# A helical minibinder against Branchiostoma POP5

The surface covered on POP5, a protein subunit of ribonuclease P/MRP from Branchiostoma, consists of a helix, the strands beside it and their adjoining loops. It mixes exposed hydrophobic side chains with basic ones, and a 63-residue binder lays three helices across it. The structures and binding effects described here all come from computation, and none has been observed experimentally.

Target sequence: MVRFKHRYVLAELVFGNDLLVYNVTQRVVYAAVRDIIEQLHGGYGIGLFTPGMSVKYINEYTRMVMVRCRRENLKILASAIPFIKHLPDGKGGQFPCFLRTLHVGGSIKACQKWLVQHNRQVLPTLLLRCTSEEEKSRMRKSIFDSTIVKEEPWTEGKNDT

Starting binder: DDDDDDDIKKFLKIFLKMFKKFFESNDGKEFKKYLGSSSSSSISFVIKIMEEQFLIVLKIFKN

Computed backbone of the complex, before any changes:
Amino acid sequence: MVRFKHRYVLAELVFGNDLLVYNVTQRVVYAAVRDIIEQLHGGYGIGLFTPGMSVKYINEYTRMVMVRCRRENLKILASAIPFIKHLPDGKGGQFPCFLRTLHVGGSIKACQKWLVQHNRQVLPTLLLRCTSEEEKSRMRKSIFDSTIVKEEPWTEGKNDT
Amino acid sequence: DDDDDDDIKKFLKIFLKMFKKFFESNDGKEFKKYLGSSSSSSISFVIKIMEEQFLIVLKIFKN
């Protein structure tokens, strides 16, 4: 089995108004990335970029996503992401949404470290939006659990191959 | 070096063209509504995000 080196792009989902109106999942983000690469580079390009490309993480509160690609595809992935203008809304339509790249890491562990620091910086701002102490507690727990997870968000290391 | 400069210029042209087309389209007008009621502050926010994205991509292309 040939091992490829990967890069991990951490990006924020940016949409104008409400945070949880649209159910954005890893699958939705993957489709948007695949679609924009196909639009920019064609079907041949997709055949080269799909191996090793995946969405490894998403958090609905921080709106952070992590996209993996092979190292040689990083320039194409990173330059394609700013051209994403919409995400599927789960009802056959689309809504306007950008992905804002914030960090590129060489390993999931490096990206998780960056995420912990990032979440600690943005948490106060997110808590200001909460209207009750119970809501604040739920948000802290959700963000803490996602950034303290010891393994990949989708148990890839257990039986993914 | 000079090959990377040409790639960067090409990326800039494509990125600026796409950015302009998006914000002139119906989707761009809809996106501005989502960002806020004031068109001036919505546009400023989007421009800042796009400048950040350009700098990050530029750094990736130089490495």

Binder helix 1 lies over target Ser79, Pro82 and Phe83. Helix 2 reaches the target's Gly16 loop, Pro96 and Phe98, while helix 3 runs past target Arg100 and Thr101 toward Leu74 and Lys75. Mutations are always in the binder, and each design is compared with the template, the best design up to that point.

## Helices 1 and 3 over the target's strands

The first design changes Ile49 to Arg and Ile56 to Val, where the isoleucines rest on target Arg100 and Thr101, respectively. It ranks worse, and the starting template stays. The model cannot place this binder reliably. Repulsion between the new arginine and target Arg100 is plausible, although neither mutation is tested alone.

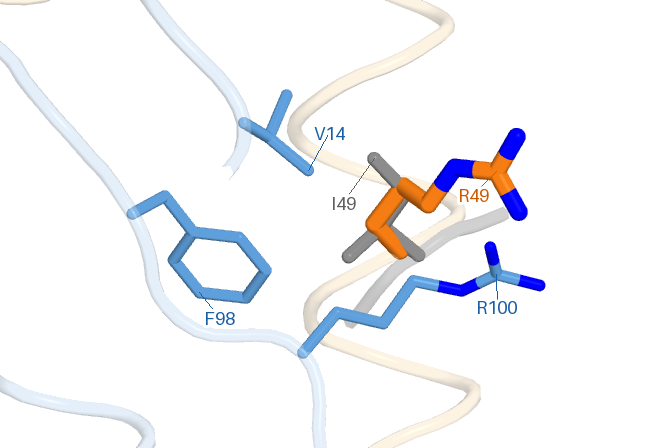
Ile49 to Arg is shown near target Val14, Phe98 and Arg100, with the old side chain gray, the new one orange and target residues blue. The close-ups each come from a single predicted structure, whose polar contacts are dashed; the description keeps to bonds found in a majority of the models.

Next come Ile14 to Lys, at a contact with target Phe83, and Ile49 to Tyr, beside target Arg100. Computed binding goes up, and both mutations enter the template. Lys14 still touches Phe83, while Tyr49 spans target Phe98 and Arg100, and binder Asp4 gains a salt bridge to target Lys75. An aromatic ring suits both a phenyl and a guanidinium neighbor, but either mutation could be responsible.

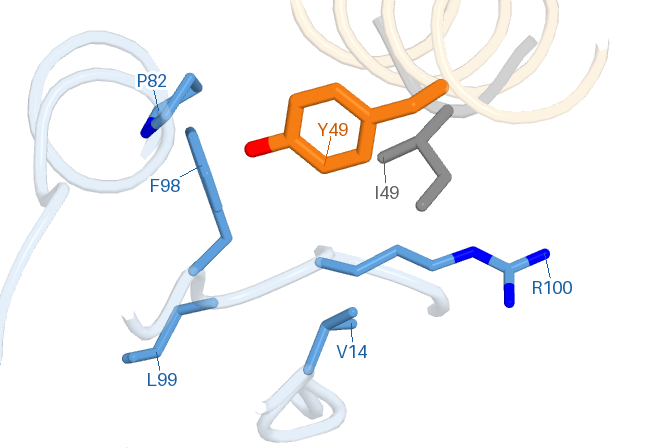
Ile49 to Tyr is shown with target Val14, Pro82, Phe98, Leu99 and Arg100.

One design combines Phe22 to Tyr, Phe45 to Tyr and Ile56 to Ala. Phe22 lies against target Lys85, His86 and Phe98, Phe45 grazes target Val14, and Ile56 meets target Thr101. The set is predicted to be tolerated, with no gain to carry forward. Tyr22 keeps the same partners, Tyr45 has no lasting contact, and Ala56 only brushes Thr101, suggesting that bulk at position 56 is dispensable.

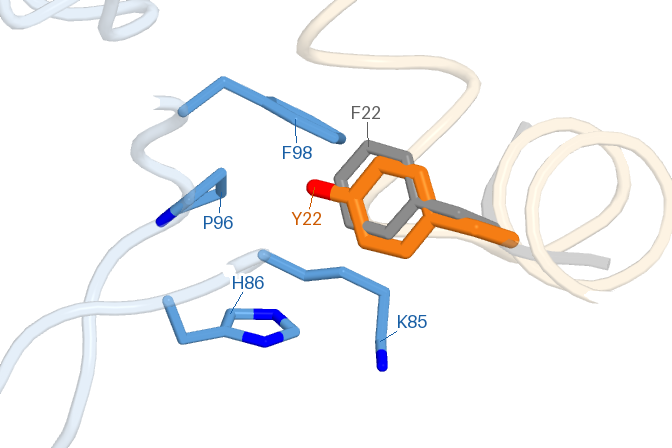
Phe22 to Tyr is shown among target Lys85, His86, Pro96 and Phe98.

Phe22 to Tyr is then made alone, at the same contact with target Lys85, His86 and Phe98. The ranking is essentially unchanged, as is the template. The tyrosine retains Lys85 and Phe98 but leaves His86, which also loses its hydrogen bond to binder Asp27. The ring probably does the work, with the hydroxyl adding little.

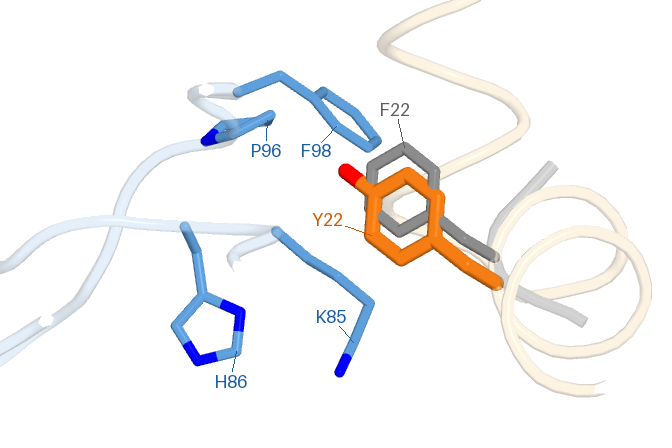
The lone Phe22 to Tyr mutation is shown beside target Lys85, His86, Pro96 and Phe98.

## Helix 2 and the Gly16 loop

Tyr34 to Gln replaces a residue that touches target Gly16 and Asn17 and hydrogen-bonds to target Asp18. Computed binding holds level, so Tyr34 stays. Glutamine covers the same two loop residues and bonds to the Asn17 backbone instead, apparently an even exchange at this polar edge.

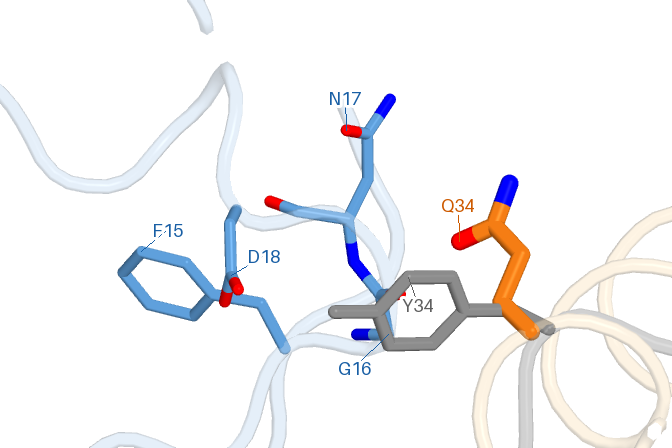
Tyr34 to Gln is shown along target Phe15, Gly16, Asn17 and Asp18.

Phe31 to Val alters a side chain nestled among target Val14, Phe15, Gly16, Pro96 and Phe98. By the model, this design is less likely to bind, and it is dropped. Of those partners, valine keeps only Phe98. It is hydrophobic but probably too short to bridge the loop and the neighboring strand.

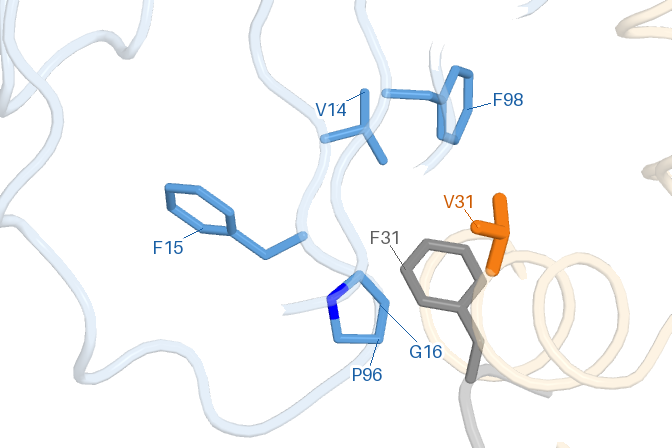
Phe31 to Val is shown with target Val14, Phe15, Gly16, Pro96 and Phe98.

## Around the target helix and Phe98

Phe11 to Gly, Tyr34 to Asn and Gln53 to His arrive together. Phe11 covers target Ser79, Pro82 and Phe83, and Tyr34 lines the Gly16 loop. Gln53 touches target Pro82, Arg100 and Thr101 and hydrogen-bonds to the Thr101 backbone. The design ranks far worse and is discarded. No dependable binding arrangement emerges. Glycine removes a large hydrophobic contact and tends to destabilize helices, while histidine may miss the backbone bond, but their effects cannot be separated.

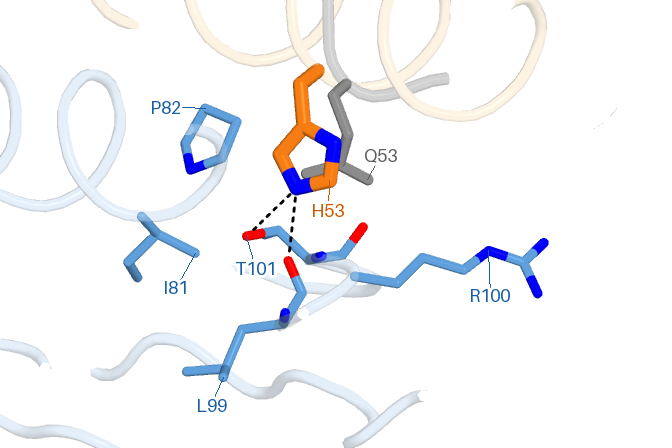
Gln53 to His is shown near target Ile81, Pro82, Leu99, Arg100 and Thr101.

Another design takes Asp4 to Gln, Phe11 to Thr and Glu52 to Gln. The two acids form salt bridges with target Lys75 and Arg100, respectively, and Phe11 sits on the target helix. Computed binding goes down sharply, leaving the template in place. The binder's position becomes uncertain, which could reflect the lost charge pairs, the lost ring or both.

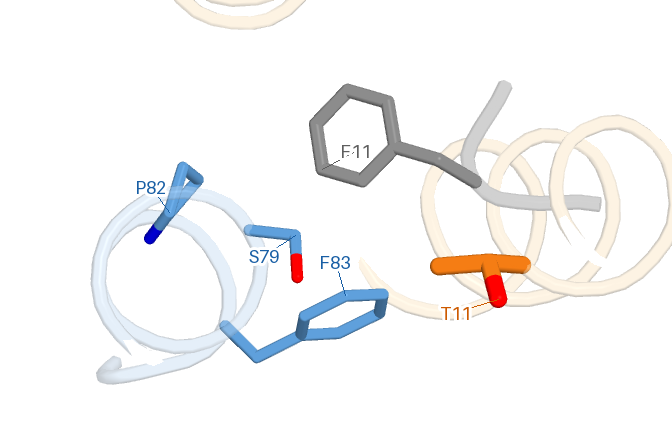
Phe11 to Thr is shown over target Ser79, Pro82 and Phe83.

Ile8 to Val, Phe19 to Leu and Phe54 to His involve just one interface residue, Phe19, which meets target Phe98. The combination ranks far better and becomes the template. Leu19 keeps that contact, while Val8 and His54 stay off the target like their predecessors. The contacts do not explain the gain, though a change in the binder's own packing might.

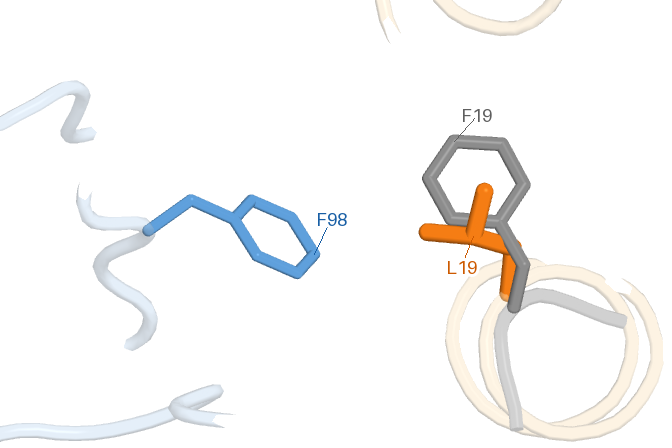
Phe19 to Leu is shown next to target Phe98.

## The Pro82 and Arg100 region

Tyr49 to Phe, Gln53 to Ile and Ile56 to Leu all lie along helix 3. The original residues cover target Pro82, Phe98, Arg100 and Thr101, with Gln53 supplying the backbone hydrogen bond. The set is predicted to be severely damaging and is not kept. The model finds no convincing complex. Two of the swaps are conservative, so suspicion falls on Ile53, whose side chain cannot hydrogen-bond, though this design does not isolate it.

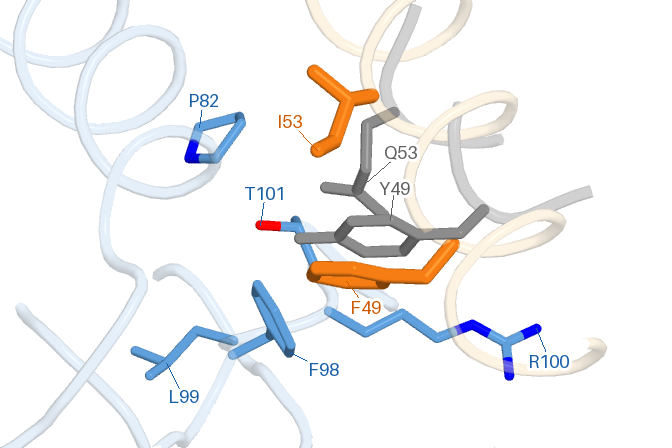
Tyr49 to Phe and Gln53 to Ile are shown with target Pro82, Phe98, Leu99, Arg100 and Thr101.

Tyr49 to Ile restores the starting residue where tyrosine touches target Phe98 and Arg100. It ranks about the same, and the template retains tyrosine. Isoleucine contacts only Arg100, so the ring's extra reach seems unnecessary here. This cautions against crediting Tyr49 alone for the earlier gain.

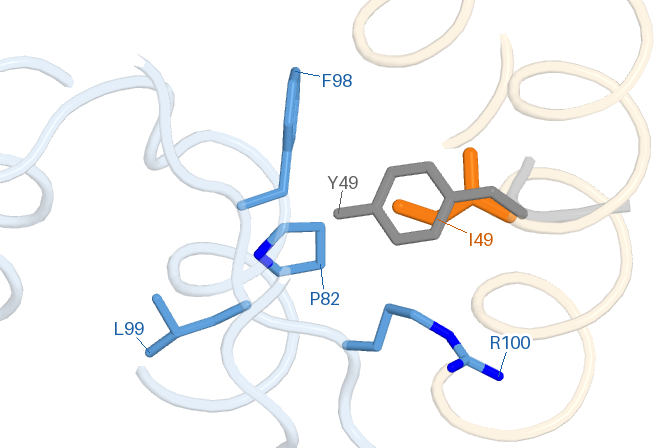
Tyr49 to Ile is shown near target Pro82, Phe98, Leu99 and Arg100.

Binder Phe15 to Leu changes a contact with target Pro82 and Phe83. It is predicted to be advantageous and joins the template. Leucine keeps both partners; elsewhere, binder Asp27 gains contact with target Pro96 and the Asp4 salt bridge disappears. The smaller, helix-favoring side chain may fit more comfortably, although the contacts give no clear reason.

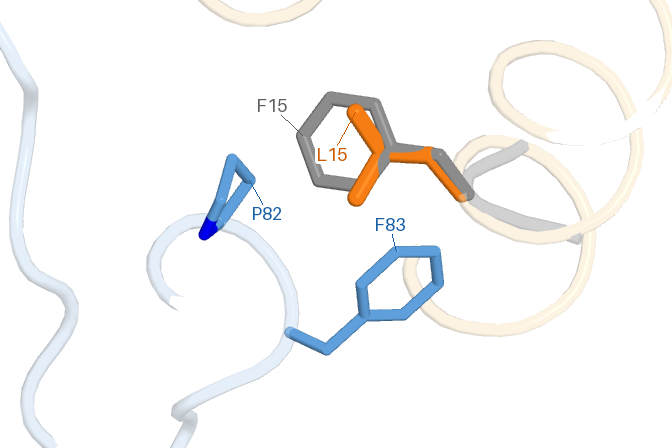
Binder Phe15 to Leu is shown against target Pro82 and Phe83.

Lys48 to Ile removes a positive charge close to target Arg100. Computed binding stays much the same, and the mutation is not adopted. Isoleucine makes no persistent target contact, so any repulsion it relieves is probably minor.

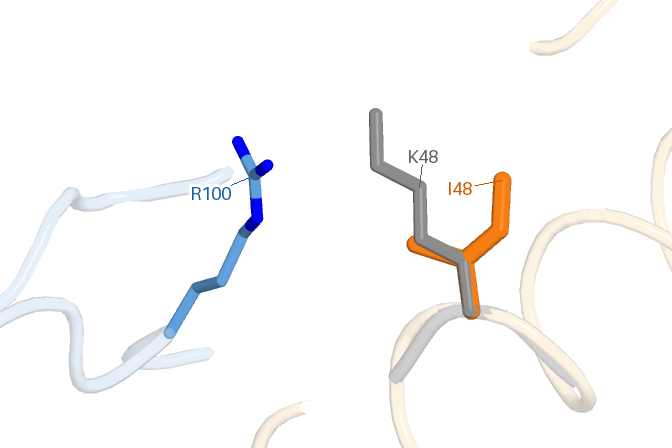
Lys48 to Ile is shown near target Arg100.

## Across the Phe83, Lys85 and Thr101 surface

Met18 to Arg, Phe22 to Tyr and Phe31 to His are combined. Met18 lies on target Phe83 and Lys85, Phe22 on target Lys85, Pro96 and Phe98, and Phe31 on target Val14, Phe15, Pro96 and Phe98. The design is far less likely to bind, by the model, and is set aside. The binder shifts: Arg18 skims target Leu40 and Phe83, Tyr22 moves to Phe83 and Lys85, and His31 retains only Phe98. Since Tyr22 is tolerated alone, the likelier causes are a positive charge near Lys85 and a polar ring in a hydrophobic site.

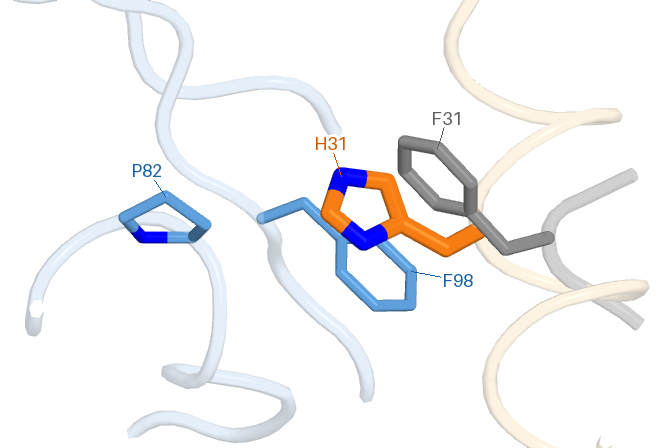
Phe31 to His is shown with target Pro82 and Phe98, with the old binder laid onto the new pose.

Met18 to Glu, Glu24 to Lys and Ile56 to Phe follow. Met18 touches target Phe83 and Lys85, Glu24 has no regular partner, and Ile56 touches target Thr101. Computed binding goes down, and the template stands. Glu18 keeps Phe83 and forms a salt bridge with Lys85, Lys24 stays clear, and Phe56 spreads from target Thr101 to Val104. However, Gln53 loses its backbone hydrogen bond, which may outweigh the added contacts.

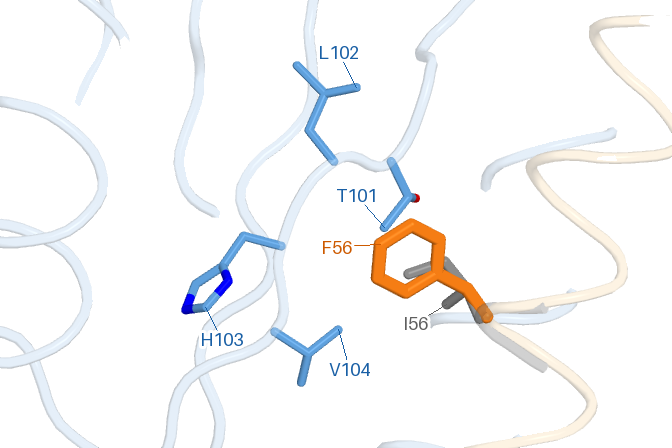
Ile56 to Phe is shown along target Thr101, Leu102, His103 and Val104.

Gln53 to Trp singles out the residue that touches target Pro82 and Thr101 and bonds to the Thr101 backbone. This design ranks far worse, so glutamine stays. The model no longer docks the binder with any certainty. The bulky indole probably neither fits nor reproduces the amide's bond, consistent with the designs carrying histidine or isoleucine here.

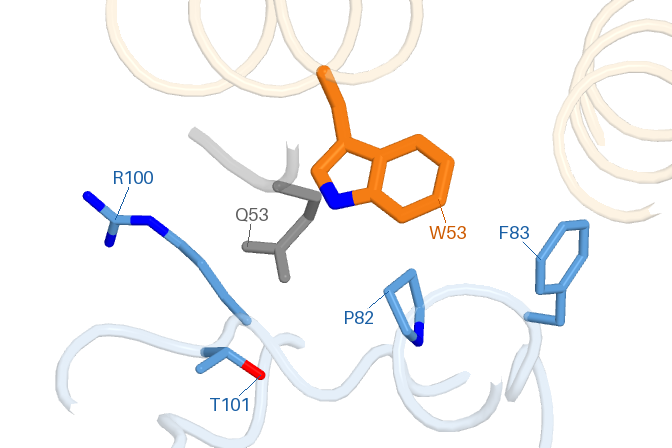
Gln53 to Trp is shown near target Pro82, Phe83, Arg100 and Thr101, with the variant laid onto the earlier design's pose.

Phe11 to Leu, Leu19 to Lys and Asp27 to Leu affect separate patches. Phe11 covers target Ser79, Pro82 and Phe83, Leu19 meets target Phe98, and Asp27 touches target Pro96 and hydrogen-bonds to target His86. The set is predicted to be highly damaging and is not kept. No reliable placement results. A smaller side chain on the target helix, a charge against Phe98 and a lost hydrogen bond could each contribute.

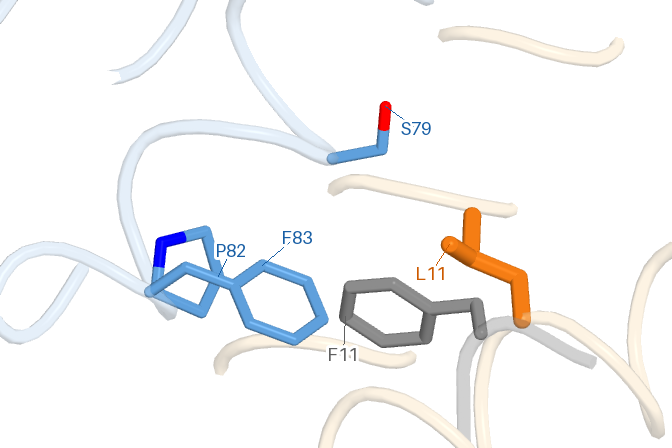
Phe11 to Leu is shown over target Ser79, Pro82 and Phe83, with the variant laid onto the earlier design's pose.

## The assembled interface

The best design carries Ile8 to Val, Ile14 to Lys, Phe15 to Leu, Phe19 to Leu, Ile49 to Tyr and Phe54 to His. It ranks far better than the start, and its interface is predicted with confidence.

Final binder: DDDDDDDVKKFLKKLLKMLKKFFESNDGKEFKKYLGSSSSSSISFVIKYMEEQHLIVLKIFKN

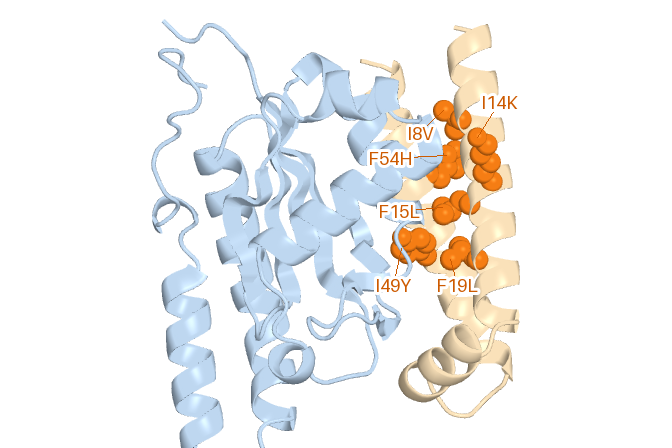
The whole final complex is shown with the target pale blue, the binder pale orange and the side chains that differ from the start as orange spheres.

The predictions favor hydrophobic cover over target Pro82, Phe83 and Phe98, together with a well-placed hydrogen bond to the Thr101 backbone. The clearest evidence supports binder Gln53 for that bond and a large nonpolar side chain, Phe31, between the target's loop and strand. Phe11 also looks worth keeping, since every design replacing it ranks far worse, though always with other mutations present. Leucine suits binder positions 15 and 19, methionine position 18, and either phenylalanine or tyrosine position 22. Glu52 and Asp27 complement target Arg100 and His86, but their individual value is untested, while positions 34, 48 and 49 allow some variation.

The predictions argue against shrinking position 31 or crowding position 53 and, less directly, against charges at positions 18 and 19 or arginine at position 49. Extra contacts alone do not ensure a better ranking, and residues away from the interface remain worth exploring.